Interviewer: The target is a BON domain-containing protein from an unclassified Rhizobium: MVYKERTFFGTDPGDAAANQPADLEARVADTLAAMRDAEVSDVSVVARGSTIVLAGFIGSPDEADRAVDAAKSVEGVDAVINQMTIPPLRG

The starting minibinder is: SSPAERRYRAAAALYREAMFDYLVGNGHSYSEEIYNFLQQYAIVLENAIEEADSPAKRAKYERELRINRKYLDYLERLKAEEEAAAKADD

In silico complex, binder last:
Amino acid sequence: MVYKERTFFGTDPGDAAANQPADLEARVADTLAAMRDAEVSDVSVVARGSTIVLAGFIGSPDEADRAVDAAKSVEGVDAVINQMTIPPLRG
Amino acid sequence: SSPAERRYRAAAALYREAMFDYLVGNGHSYSEEIYNFLQQYAIVLENAIEEADSPAKRAKYERELRINRKYLDYLERLKAEEEAAAKADD
Repeated sequence: MVYKERTFFGTDPGDAAANQPADLEARVADTLAAMRDAEVSDVSVVARGSTIVLAGFIGSPDEADRAVDAAKSVEGVDAVINQMTIPPLRG
Repeated sequence: SSPAERRYRAAAALYREAMFDYLVGNGHSYSEEIYNFLQQYAIVLENAIEEADSPAKRAKYERELRINRKYLDYLERLKAEEEAAAKADD
């Protein structure tokens, strides 16, 4: 049986080493990357202890709310600070 | 890794942390200080890309530079909107 584990933006040194200090940040980034109801390719994730800061750019307030909720759903996240920017719609 | 790679990697990390500290404390307001900071960060990221010793590191910095350029564009737009709003109040 093949077990698959998703990694997002990479913990580079050959895969996730379990229990690395950045493990929470990587798991949140993976959870955001798996979202189907928000475009998060320009969202930056930083873990400060058990607090997650979301920054960068997202397309709408609804998508931002969903990204915040998704980050909150990750085990070990005590708080989420939303600092994402919603730019005006432009081509 | 080369000394240059280590130096620019460390600088990029410090700028990234400073950017997040600013955002937590100040939000999205325009200031010349944050605009100049982001221009400096872009230069550091360009050098980190040049000195990167793996495709994964290079891709990471390229993503950060793209986001940095979006911040610069956004702040320019915000400044222009503030100037237009001030003019309309006359």

How does it sit?

Designer: The binder's first helix lies along the target's strands. Its F20 packs against target S44, V46, V53 and A55, and its D21 pairs with target R48. Binder loop residue H28 reaches target Q83 and T85, while the third helix covers the target's loops around D42 and F57. Structures and outcomes here are all computed, with no measured affinities behind them.

Interviewer: Taking that design as the reference, does R16L+K70L push predicted affinity up or down?

Designer: Down. Binder R16 hydrogen-bonds to the backbone of target V45, and K70 forms a salt bridge with target D42. Leucine can do neither, and the variant has no reliable placement.

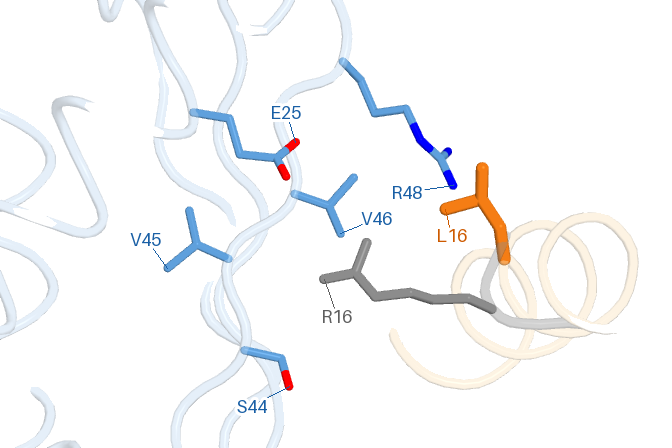
R16L near target E25, S44 and V45, overlaid on the earlier pose, with the old side chain gray, the new orange and target residues blue. The close-ups each come from a single predicted structure, whose polar contacts are dashed; the description keeps to bonds found in a majority of the models.

Interviewer: True or false: V24T+H28L+R66N+Y71V should favor binding.

Designer: False; predicted binding falls sharply, again without a trustworthy pose. The mutations remove binder H28's hydrogen-bonding ring, R66's charge opposite target D42, and Y71's hydroxyl near target G56. Their individual costs can't be separated.

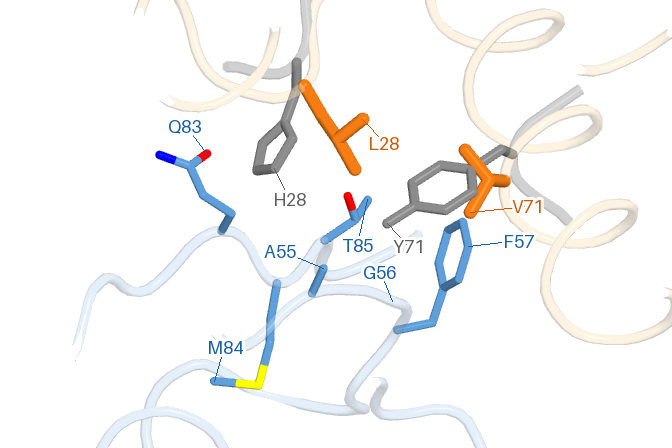
H28L and Y71V, overlaid on the earlier pose, near target G56, F57, Q83 and T85.

Interviewer: Is the binder expected to be worse after G27P+H28K+K70R+E81K?

Designer: No, about the same, so the reference stays. The pose shifts, and binder position 28 loses its contacts, but P27 settles against target Q83, perhaps compensating. R70 keeps the salt bridge to target D42, and position 81 stays clear of the interface.

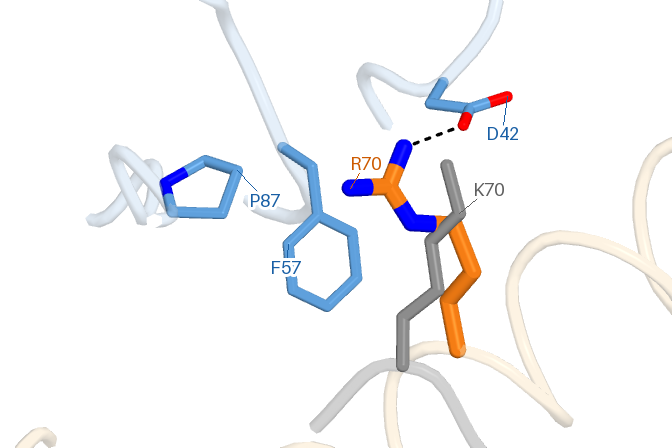
K70R with target D42, F57 and P87.

Interviewer: Your call on R63K+Y71M: keep, cut or indifferent?

Designer: Cut; modelled binding worsens. Binder R63 hydrogen-bonds to the backbone of target S41 and V43, which lysine only grazes. M71 still leans on target F57 but loses tyrosine's bond to G56. Either loss could matter.

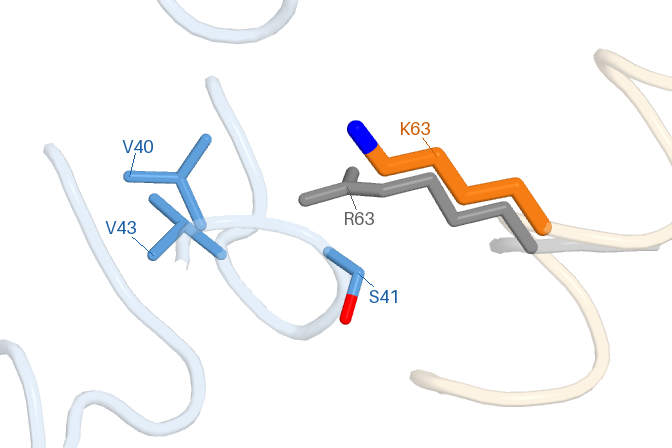
R63K near target V40, S41 and V43, with the old binder overlaid on the new pose.

Interviewer: Is A18Q+N47G+K57D+K70R bad news for predicted binding?

Designer: No, it rises, and this becomes the reference. Only binder R70 touches the target, pairing with D42 and resting on F57 as lysine does, though near the like-charged R90. These contacts don't explain the gain, and K70R also appears in a neutral variant.

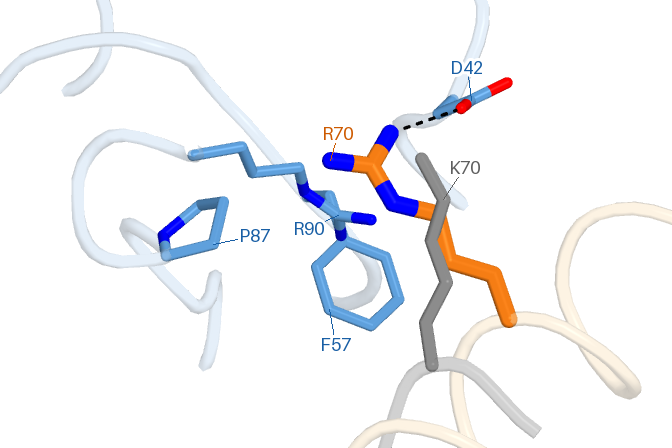
K70R with target D42, F57, P87 and R90.

Interviewer: What would you expect Y71M+R77Y to do to binding?

Designer: Probably strengthen it, and both mutations carry forward. Binder M71 packs against target A55 and F57. Y77 replaces a positive charge near target R90 with a ring against P88, plausibly trading repulsion for packing. Binder H28 also gains a bond to target M84's backbone. Y71M evidently can belong to a better variant or a worse one.

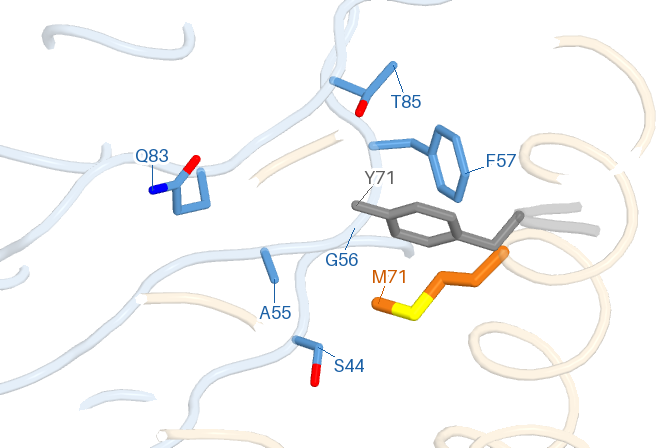
Y71M among target A55, G56 and F57.

Interviewer: Does I34W+D89G move predicted affinity up or down?

Designer: Up, making this the reference. Neither binder position has a steady contact with the target before or after, so the interface offers no explanation.

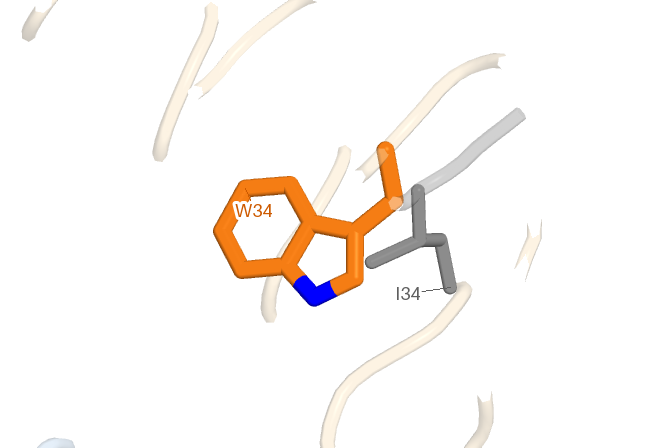
I34W, with no target residue close enough to draw.

Interviewer: True or false: F20I+E64M should favor binding.

Designer: False; it is predicted to disfavor it. In the reference, binder F20 spans target V46, A47, R48, T51 and V53. The smaller isoleucine misses A47 and T51, and neighboring binder L23 loses its hydrophobic partners. M64 also gives up glutamate's hydrogen bond to target S44, so the ring may be only part of the cost.

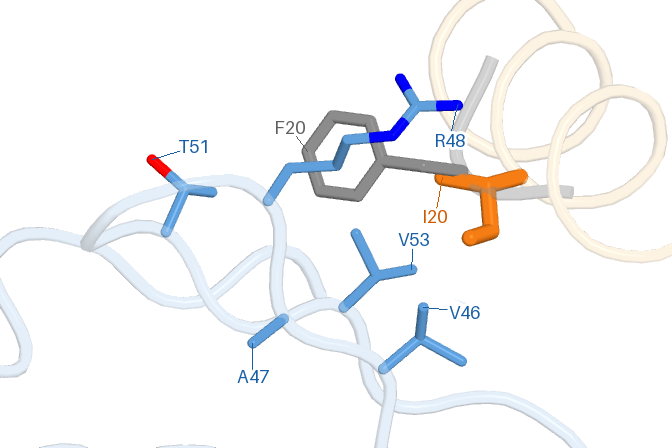
F20I against target V46, A47, R48, T51 and V53.

Interviewer: Is the binder expected to be worse after R16M+E17Q?

Designer: Yes, far worse. In the reference, binder R16 forms a salt bridge with target E25 and hydrogen bonds with S44 and the V45 backbone, while E17 pairs with target R48. The uncharged replacements hardly reach the target. The pose moves, and binder D21 loses R48 too, suggesting that these charges hold the first helix in register.

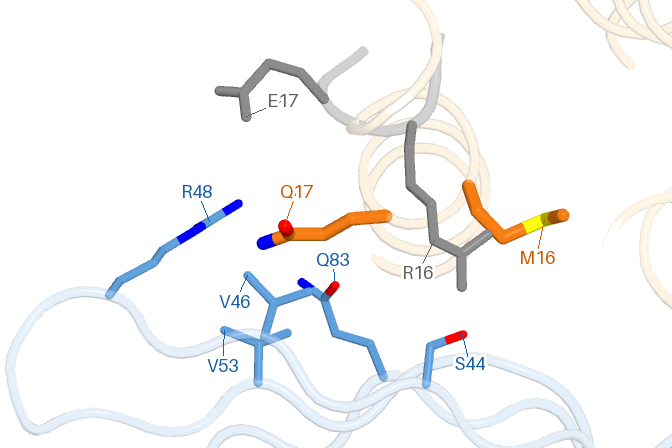
R16M and E17Q near target S44, V46 and R48, with the old binder overlaid on the new pose.

Interviewer: Keep, cut or indifferent on E17D+R63Q+R70L+Y77H?

Designer: Cut; computed binding weakens. Binder D17 preserves the pairing with target R48, so the trouble probably lies elsewhere. Of R63's backbone partners, target V40, S41 and V43, glutamine keeps only S41. L70 touches target D42 without balancing its charge, and H77 leaves target P88.

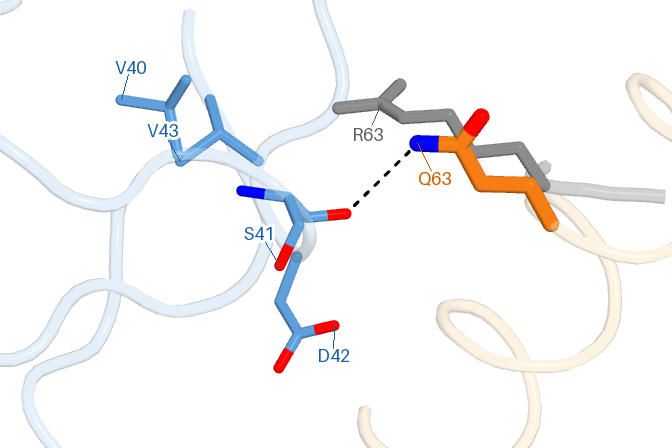
R63Q beside target V40, S41, D42 and V43.

Interviewer: Is H28F+R63Q bad news?

Designer: Yes, predicted binding suffers. Binder H28 hydrogen-bonds to target Q83 and the M84 backbone. Phenylalanine lacks the ring nitrogens for that and only skims the surface. Binder Q63 again holds only target S41, so both sites lose polar contacts.

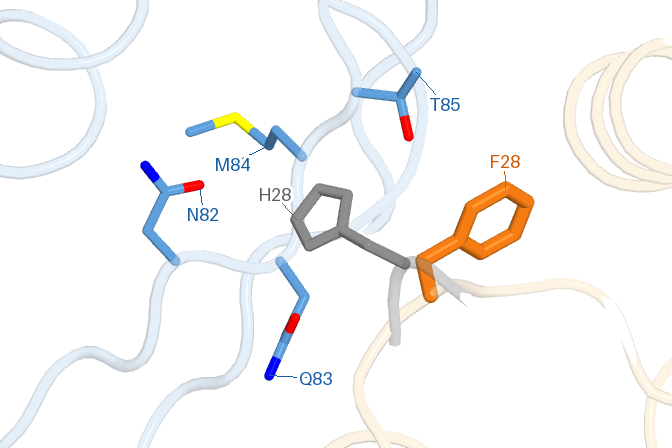
H28F near target Q83, M84 and T85.

Interviewer: What would you expect from E17Q+L23F?

Designer: Probably weaker binding. Binder Q17 hydrogen-bonds to target R48 but cannot form a salt bridge. F23 keeps target V53 and A55 while swapping V46 for Q83, and binder H28 loses its bond to target M84. The lost charge or the added bulk could be responsible.

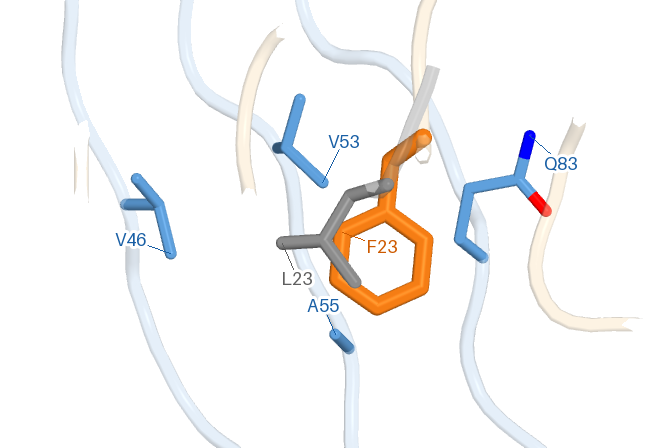
L23F among target V46, V53, A55 and Q83.

Interviewer: Does V24H+G27P+R63K+Y74F push predicted affinity up or down?

Designer: Neither, it seems, and the reference stands. Binder K63 bonds only to target V43's backbone, but H24 gains packing against target I81, and P27 against Q83, possibly offsetting that. F74 covers target F57 and T85 as tyrosine does, so the hydroxyl looks dispensable.

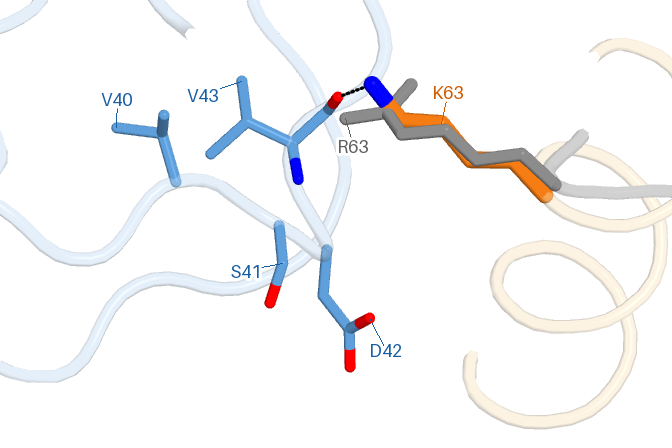
R63K beside target V40, S41, D42 and V43.

Interviewer: True or false: R16K+E17Q+F20L+I67L should favor binding.

Designer: False; modelled binding drops steeply and the pose shifts. Binder K16 keeps the salt bridge to target E25 but not arginine's hydrogen bonds, so charge alone may be insufficient. Both binder salt bridges to target R48 disappear, L20 covers less than phenylalanine, and L67 loses target S44.

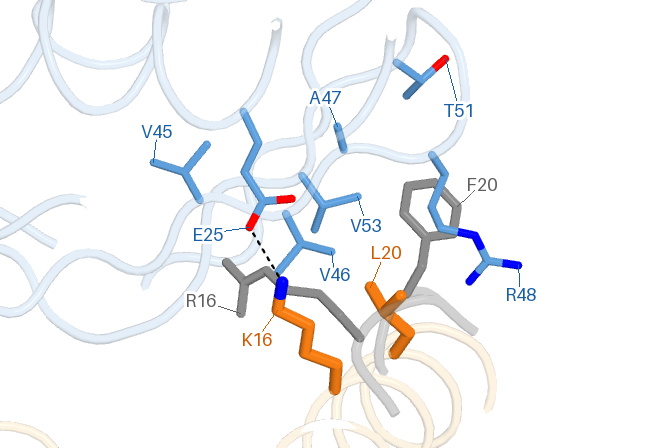
F20L and R16K near target E25, V45, V46, R48 and V53.

Interviewer: Is the binder expected to be worse after R16Y+R63D?

Designer: Yes, much worse, with an altered pose. Binder Y16 abandons target E25, and D63 scarcely reaches target S41. Aspartate is short and cannot donate hydrogen bonds to backbone carbonyls, and its charge probably sits poorly near target D42.

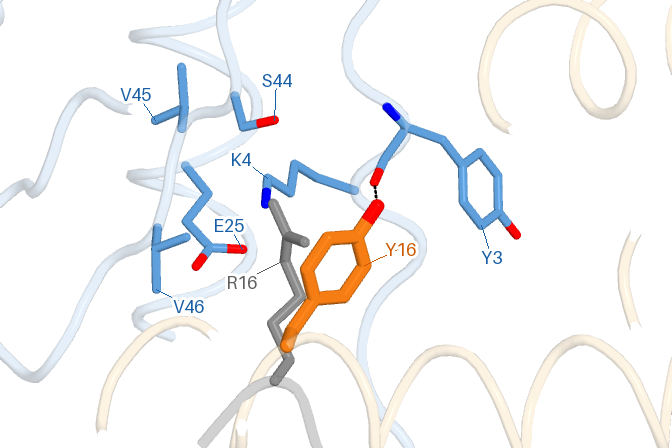
R16Y near target Y3, E25, V45 and V46.

Interviewer: And R9Y+A13L+R66A+Y77F: keep, cut or indifferent?

Designer: Cut; predicted binding worsens greatly. Binder A66 gives up arginine's salt bridge to target D42 and its bond to the S41 backbone. F77 loses target P88 as the pose shifts. Binder Y9 and L13 add no firm contact, though they can't be cleared of blame.

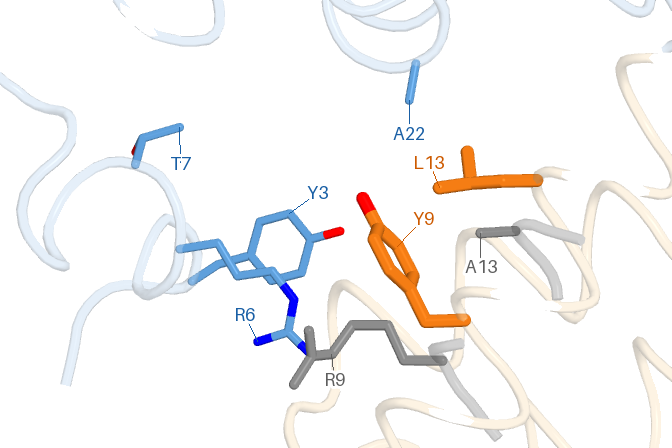
R9Y and A13L near target Y3, R6, T7 and A22.

Interviewer: Which design comes out best overall?

Designer: The one carrying A18Q+I34W+N47G+K57D+K70R+Y71M+R77Y+D89G. It has a confidently modelled interface and is predicted to bind far better than the start: SSPAERRYRAAAALYREQMFDYLVGNGHSYSEEWYNFLQQYAIVLEGAIEEADSPADRAKYERELRINRRMLDYLEYLKAEEEAAAKAGD

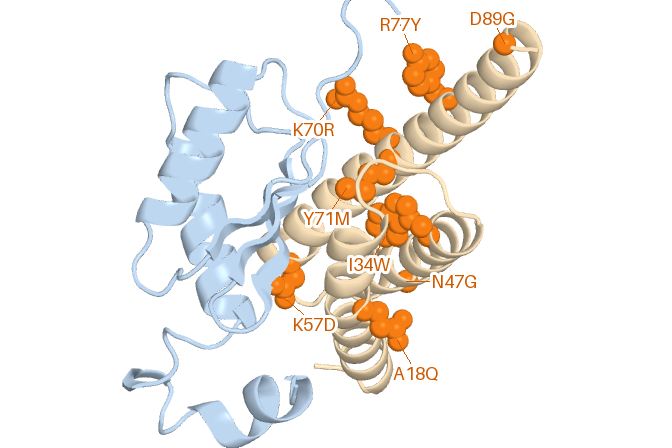
The final complex, with the target pale blue, the binder pale orange and side chains that differ from the start as orange spheres.

Interviewer: What does this target want from a binder?

Designer: The predictions favor a hydrophobic center ringed by charges and hydrogen bonds, though mutations always come in groups, so each position's role is inferred. On the binder's first helix, that means an aromatic ring at 20 and leucine at 23 over target V46 and V53. Around them go arginine at 16 for target E25 and the V45 backbone, and acids at 17 and 21 for target R48.

On the third helix, they favor arginine at 63 for the backbone of target V40, S41 and V43, and positive charges at 66 and 70 for target D42. Binder M71, a ring at 74 and Y77 cover target A55, F57, T85 and P88. Binder H28 suits target Q83 and M84, although one variant loses those contacts at no net cost.

Avoid shrinking binder F20, replacing R16, putting an acid at 63, or neutralizing the charges that face target R48 and D42. Variants that do so are all predicted to bind worse.